# Mutating a helical minibinder against an antibiotic biosynthesis monooxygenase

The starting design was a 94-residue minibinder that lay against its target, an antibiotic biosynthesis monooxygenase from Hyphomicrobiales, mainly through its first and third helices. All structures and changes in binding described here were predicted, not measured.

Target sequence: MIVSLIATLMAHPETREELFRLLVDQVGPTRAEHGCIDYNLHIDASDPCVFVFYENWESQADLDAHMKMPHLEPLLSQIDRLLAKPIEMWRLQPAELAATG

Starting design: SRATIERWGRKYEDVYDYMQELYGLVDSPIHRAYAEKFLGRFEGFMREFRRRAGGATPEELDEVLRQLSAELVAIVVEVYNEFKEALAEDARRQ

This is the structural model for those sequences.
């Protein structure tokens, strides 16, 4: 079952450039991972400190494997310092599926 | 089949194109070196992908593609590990 999610990361103004560079470094390697369907980095149009990933994965197991990849380590080891608040995550499903069930 | 091989080839070429484009957004000698190392390894990978997938029988193809996928992930990890400290230091200074 495909896993769809949005992850929002908010930097402090003084860590914004550092966070951006680390996030850019994740995209290529993540797209090469087995099971990665989409891994798209966005910057909020109004607040340059807000970054958003839109992600689709073939399975939960593929997403779980991604979270353990070594290329995430520079970001994850510093994330409390880099972010102004905890990552916000929304696990998505089609609205028509949720209405029926 | 040939369509399956072409579909997998396009997925891997998208990685190549992304690395070229997005690394241009980060004006950094360390990121340039990282991208160059990855892209050089990736070119070698693509030669092996075409040779081994193109030479596989239908019965062999699924296993060959699994092996090639695992090899690409290993390349990603190896190149990242070579550069991870320099990339982290570069990010702090920016």
């Amino acid at each position: 079952m495909i896993v769809s999610l949005i992850a929002t990361l908010m930097a402090h103004p003084e860590t914004r450039e550092e966070l951006f560079r680390l996030l850019v470094d994740q995209v290529g390697p993540t797209r090469a991972e087995h099971g990665c369907i989409d891994y798209n980095l966005h910057i909020d149009a109004s607040d340059p400190c807000v970054f958003v990933f839109y992600e689709n994965w073939e399975s939960q197991a593929d997403l779980d494997a991604h979270m353990k990849m070594p290329h995430l380590e520079p970001l994850l080891s510093q994330i409390d310092r880099l972010l102004a608040k905890p990552i916000e995550m929304w696990r998505l499903q089609p609205a028509e599926l949720a209405a029926t069930g | 089949s040939r369509a399956t091989i072409e579909r997998w080839g396009r997925k891997y070429e998208d990685v190549y194109d992304y690395m070229q484009e997005l690394y241009g957004l980060v004006d950094s000698p360390i990121h340039r070196a990282y991208a160059e190392k990855f892209l050089g390894r990736f070119e070698g990978f693509m030669r092996e992908f075409r040779r081994r997938a193109g030479g596989a029988t239908p019965e062999e193809l699924d296993e060959v593609l699994r092996q090639l996928s695992a090899e690409l992930v290993a390349i990603v990890v190896e190149v990242y590990n070579e550069f991870k400290e320099a990339l982290a230091e570069d990010a702090r200074r920016q």

On binder helix 1, V15, Y18, M19 and L22 covered the target helix running from V24 to A32, while K11 hydrogen-bonded to the backbone of target C36. Helix 2 contributed a hydrogen bond from H31 to target D25. On helix 3, L72 and V76 met target A32 and P29, V77 and Y80 lay against target P70, and D90 formed a salt bridge with target R21.

## 1. R92Y

Should the binder carry R92Y, the prediction ran, its affinity would hold steady. Near the end of binder helix 3, the arginine had rested against target E18, whereas the tyrosine found no lasting partner. The salt bridge from binder D90 to target R21 also disappeared, and binder V76 reached target H71. These changes were apparently minor or offsetting, and the starting design was kept.

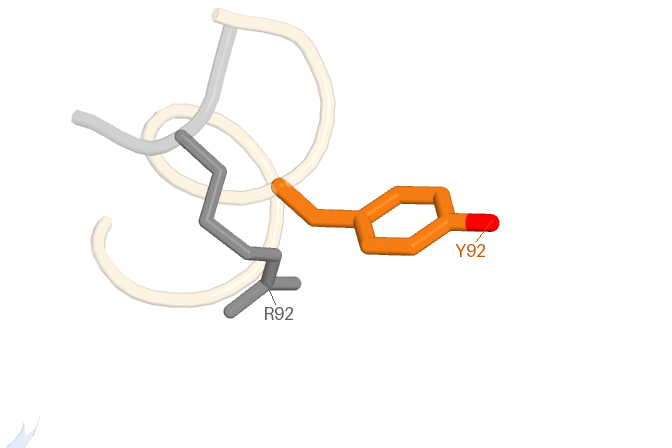
R92Y, with the old binder overlaid on the new pose, the old side chain gray and the new one orange; target residues, blue in the close-ups, are too distant to appear here. Throughout, dashed lines are the polar contacts of just the one model drawn; some don't hold up in repeat predictions, and the text doesn't count them.

## 2. V15F and Y18I

With V15F and Y18I, the binder was expected to bind less tightly. On binder helix 1, V15 had contacted target R31 and A32, and Y18 had contacted target V27 and R31. The variant could not be placed reliably. Phenylalanine may have crowded the interface, or isoleucine may have lacked the ring's reach, but neither mutation was tried alone. Both were discarded.

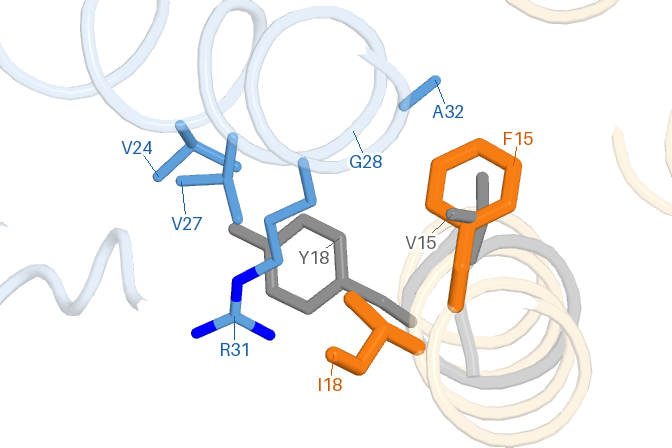
V15F and Y18I beside target V24, V27, G28, R31 and A32.

## 3. V77A

V77A left predicted binding on par with the best design so far. Shortening this side chain on binder helix 3 nearly removed its contact with target P70, while neighbouring binder V76 gained one with target H71. The valine therefore seemed dispensable in this pose, although the mutation was not adopted.

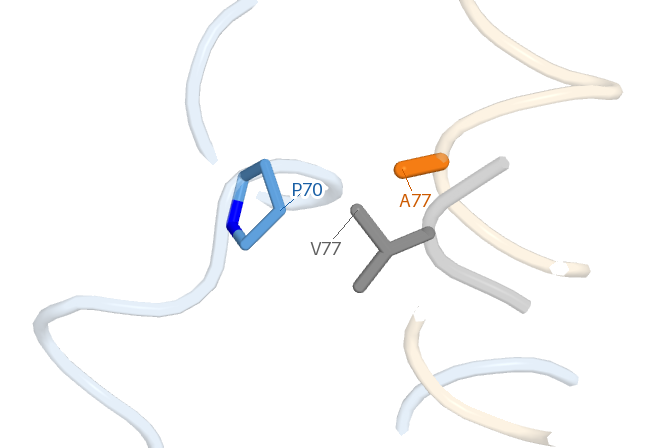
V77A beside target P70.

## 4. D27I and L72N

Were the binder to carry D27I and L72N, its predicted affinity would fall. Binder D27, in a loop, had only grazed target R21, while L72 on helix 3 had covered target A32. No dependable pose emerged. A polar amide is a poor partner for an alanine methyl group, which offered one explanation, but the loop mutation could also have contributed. Neither was kept.

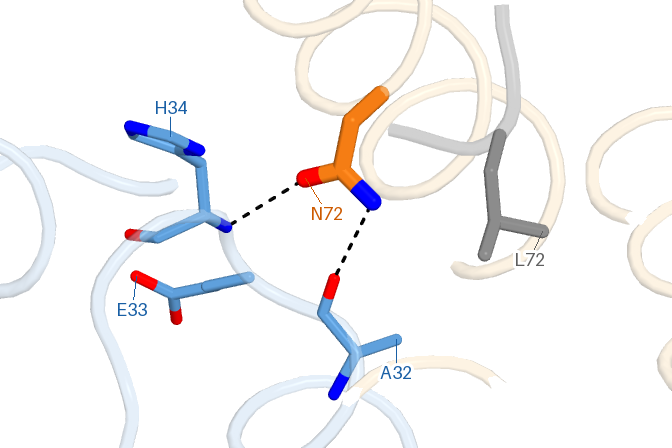
L72N beside target A32, E33 and H34.

## 5. Y80F

With Y80F, the binder was expected to bind just as tightly. The ring on binder helix 3 still lay against target P70, H71 and P74, but without its hydroxyl it lost the hydrogen bond to the P70 backbone. That bond either mattered little or was offset by a new one from binder S69 to target H34. The starting design remained in place.

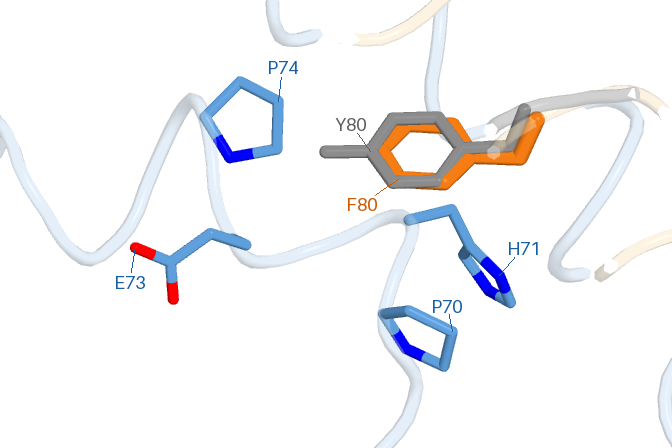
Y80F beside target P70, H71, E73 and P74.

## 6. L22V

The L22V variant was computed to be about level with the best design so far. Valine preserved the contact between binder helix 1 and target V24, and binder V73 settled against target M69. A smaller aliphatic side chain appeared sufficient here, but it brought no advantage and leucine was retained.

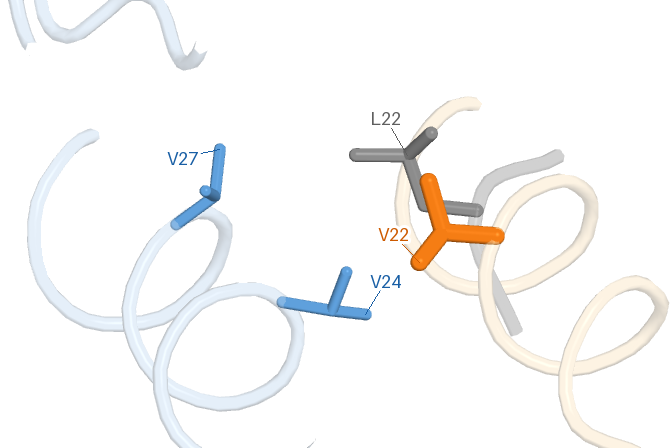
L22V beside target V24 and V27.

## 7. M19F

If the binder carried M19F, its affinity was predicted to stay about the same. Like methionine, phenylalanine on binder helix 1 lay over target G28, whose lack of a side chain probably left room for either. Binder V73 also gained contact with target E33. The mutation was not carried forward.

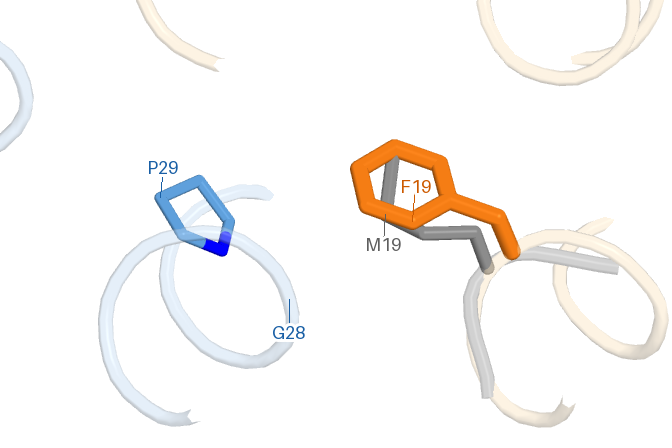
M19F beside target G28 and P29.

## 8. V73W

With V73W, weaker binding was expected. The valine on binder helix 3 had made only glancing contact with target A32, E33 and M69, and tryptophan left the binder without a well-defined position. Whatever space surrounded the valine was probably too small, or unsuitably shaped, for a rigid indole ring. The starting design was again retained.

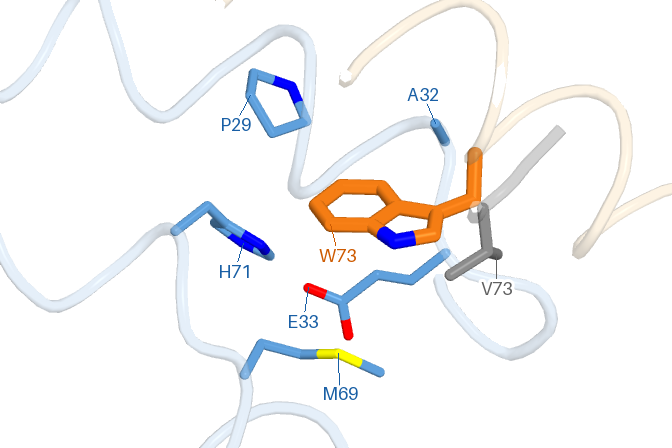
V73W beside target P29, A32, E33, M69 and H71.

## 9. Y80L

Y80L gave a binder predicted to be far tighter than the best design so far. The pose shifted: tyrosine on binder helix 3 had engaged target P70, H71 and P74, but leucine lay against target D25. Binder R7 now formed a salt bridge with target E58, and binder R66 gained a hydrogen bond to target H34 and a salt bridge with target D62. Binder V26 and D90 both lost their hold on target R21.

Since phenylalanine had made little difference in round 5, replacing the aromatic ring seemed to matter more than losing the hydroxyl. Leucine may have allowed a seating in which existing charged residues found better partners. Y80L was carried forward.

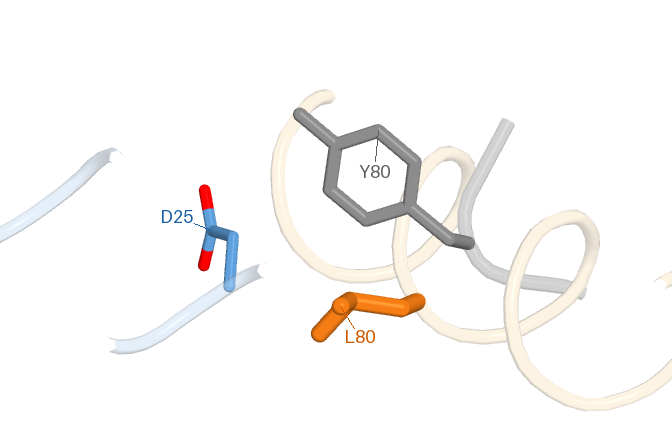
Y80L beside target D25, with the old binder overlaid on the new pose.

## 10. V73L and K84R

Should the binder also carry V73L and K84R, its modelled affinity would rise. Both lay on binder helix 3. Valine had by now rested on target A32 and E33, whereas leucine reached the rings of target P29 and H71, plausible partners for a longer aliphatic chain. Arginine kept the lysine's salt bridge with target D25 and also lay against target R21, despite their like charges.

Elsewhere, binder D14 gained a salt bridge with target R31, and binder Y18 a hydrogen bond to the backbone of target V24. Binder R66 lost its bridge to target D62, and binder V76 its contact with target G28. Neither mutation could be credited alone, and both joined Y80L in the best design so far.

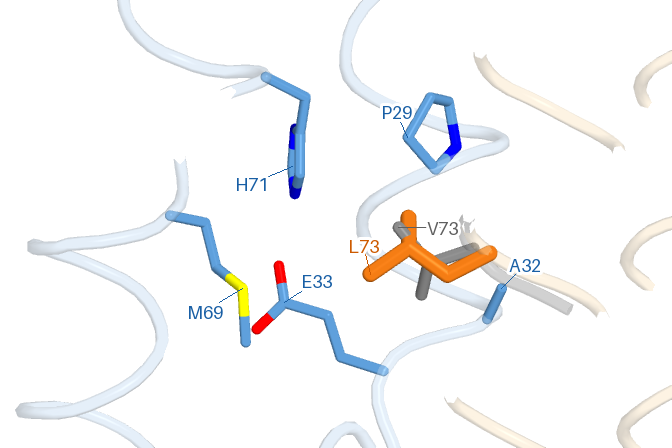
V73L beside target P29, A32, E33, M69 and H71.

## 11. K11V and L65N

With K11V and L65N, the binder was expected to bind far less tightly. K11 on binder helix 1 had hydrogen-bonded to the target backbone at R31, E33 and C36, while L65 on helix 3 had merely brushed target H34. The variant had no reliable pose. Loss of the lysine's bonds seemed the likelier cause, though this round could not separate the mutations. Both were dropped.

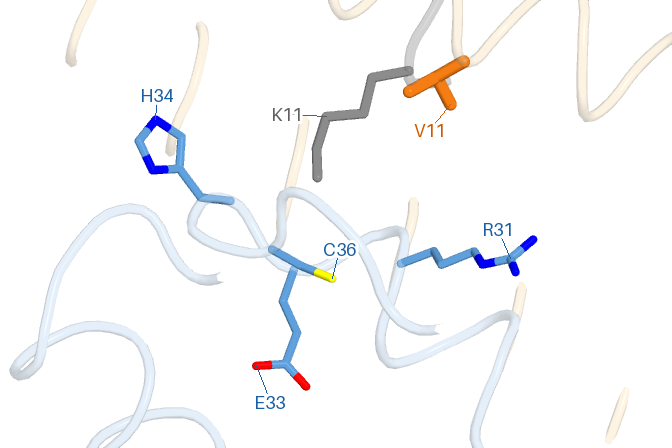
K11V beside target R31, E33, H34 and C36, with the variant overlaid on the earlier pose.

## 12. K11V

K11V alone was predicted to leave the binder far looser than the best design so far. Again no convincing pose was found, so this mutation was damaging even without L65N. Lysine can extend an ammonium group to backbone carbonyls where a helix ends, as the target's did here. Short, nonpolar valine could supply neither the reach nor the hydrogen bonds, which probably explained the loss. Lysine stayed.

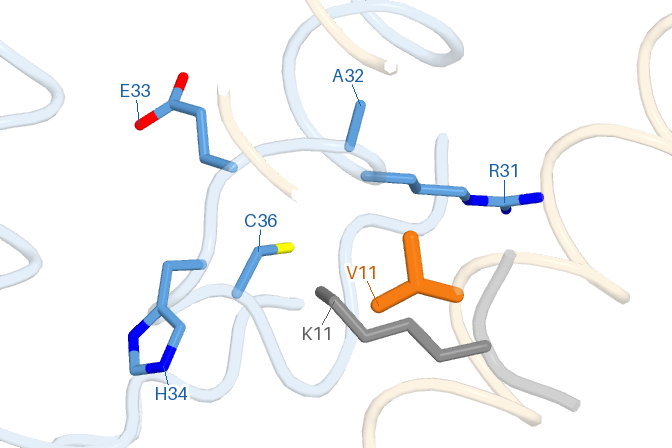
K11V beside target R31, A32, E33, H34 and C36, with the variant overlaid on the earlier pose.

## 13. D62Q and S69L

Were the binder to carry D62Q and S69L, its predicted affinity would fall sharply. Both positions on binder helix 3 faced target H34, with S69 in close contact and D62 at the fringe. The variant's placement was uncertain. Leucine may have been too bulky for the serine's space, but removing the aspartate's charge might also have mattered. Neither mutation was kept.

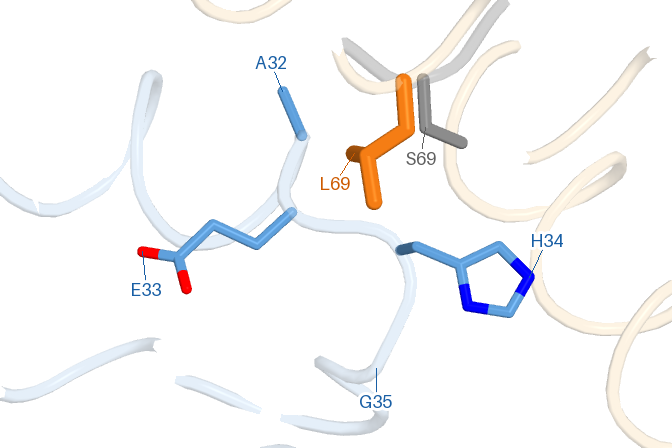
S69L beside target A32, E33, H34 and G35, with the variant overlaid on the earlier pose.

## 14. L22Y and L72I

With L22Y and L72I, much weaker binding was expected. Tyrosine on binder helix 1 kept the contact with target V24 and added a hydrogen bond to target D25, but isoleucine on helix 3 almost lost target A32. Binder D14, R66 and L80 also lost, respectively, the salt bridge with target R31, the hydrogen bond to target H34 and the packing against target D25. The new bond apparently could not offset this wider disruption, which either mutation might have caused. Both were discarded.

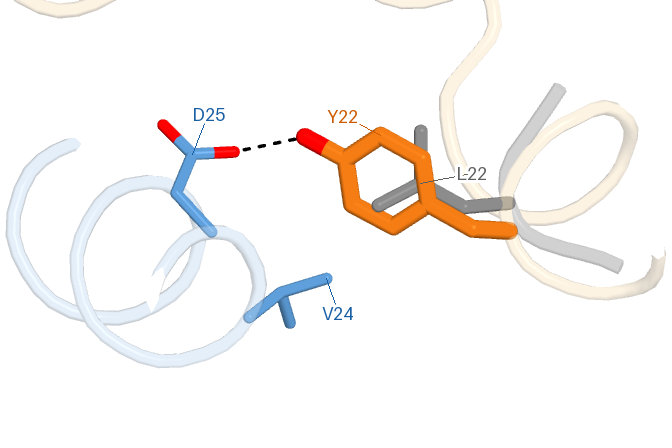
L22Y beside target V24 and D25.

## 15. D62Y

The D62Y variant was computed to bind far more loosely than the best design so far. Binder D62, on helix 3, had scarcely reached target H34, yet the variant could not be positioned with any certainty. The contacts did not explain so large a loss. Aspartate was retained, and the result cautioned against blaming round 13 on S69L alone.

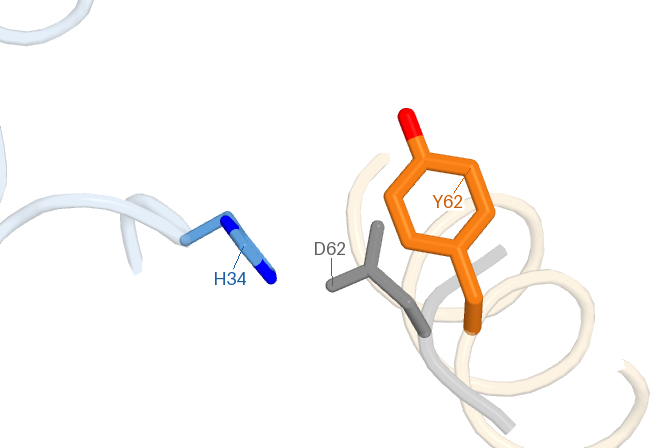
D62Y beside target H34, with the variant overlaid on the earlier pose.

## 16. R66N and R84D

If the binder carried R66N and R84D, its affinity was predicted to drop steeply. On binder helix 3, N66 still touched target H34 but lacked the arginine's hydrogen bond. Binder D84 replaced the salt bridge to target D25 with a close approach of negative charges. Either change could have outweighed the relief of repulsion with target R21 and the restored contact between binder V76 and target G28. Both arginines stayed.

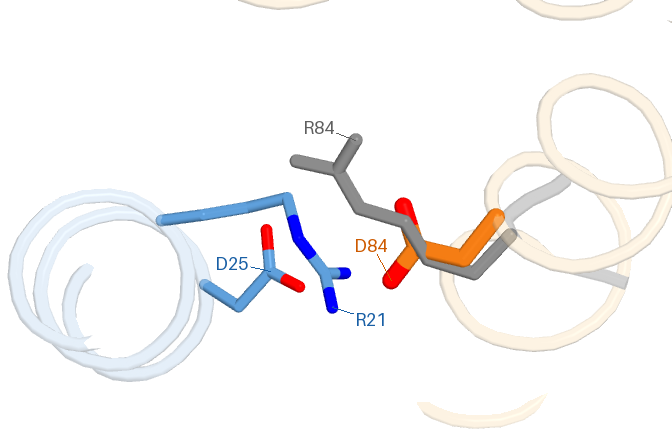
R84D beside target R21 and D25.

## 17. L80Y

With L80Y, the binder was expected to bind far less tightly. Leucine on binder helix 3 had rested against target D25, and restoring the original tyrosine left no trustworthy pose. This agreed with round 9 and suggested that the shifted interface could not accommodate the ring. The reversion was rejected.

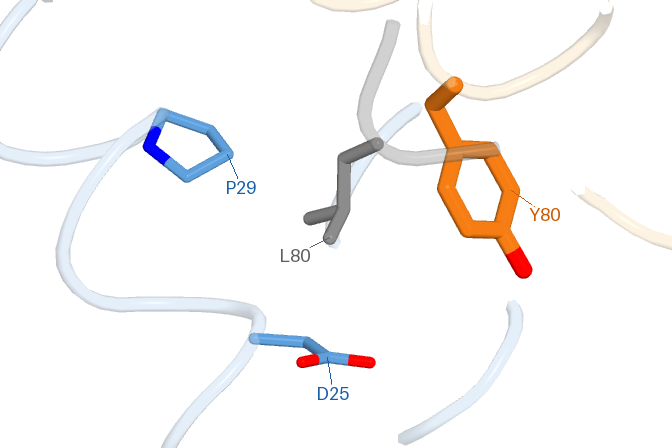
L80Y beside target D25 and P29, with the variant overlaid on the earlier pose.

## The final design and the target's preferences

The best design overall came from round 10 and carried V73L, Y80L and K84R. It was predicted to bind far more tightly than the starting design, through a confidently modelled interface.

Final design: SRATIERWGRKYEDVYDYMQELYGLVDSPIHRAYAEKFLGRFEGFMREFRRRAGGATPEELDEVLRQLSAELLAIVVEVLNEFREALAEDARRQ

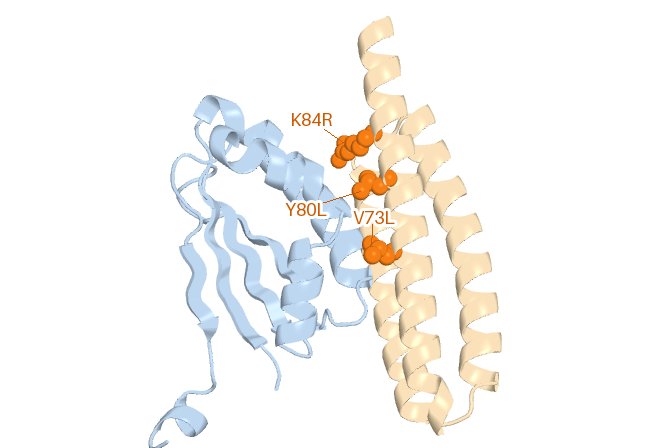
The final complex, with the target pale blue, the binder pale orange and the side chains that differ from the start as orange spheres.

The predictions favored a largely nonpolar binder face over the target helix from V24 to A32, built from V15, Y18 and L22 on helix 1 and L72, L73, V76, V77 and L80 on helix 3. The clearest preference was for leucine over an aromatic residue at binder position 80. Binder positions 19, 22 and 77 tolerated other nonpolar residues, although that was shown only before the pose shifted.

Around this face, the predictions favored long, positively charged binder side chains: K11 at the target backbone of R31, E33 and C36, R66 at target H34, and R84 at target D25. Of these, only K11 was tested alone. Salt bridges from binder R7 and D14 to target E58 and R31, and packing by binder W8 and the small S69 against target H34, completed the modelled interface.

On the binder, the predictions argued against valine at 11, tyrosine at 62 or 80 and, in the original pose, tryptophan at 73. Paired mutations suggested, less firmly, avoiding extra bulk at 15 or 69, replacement of leucine at 72, and a negative charge at 84 facing target D25.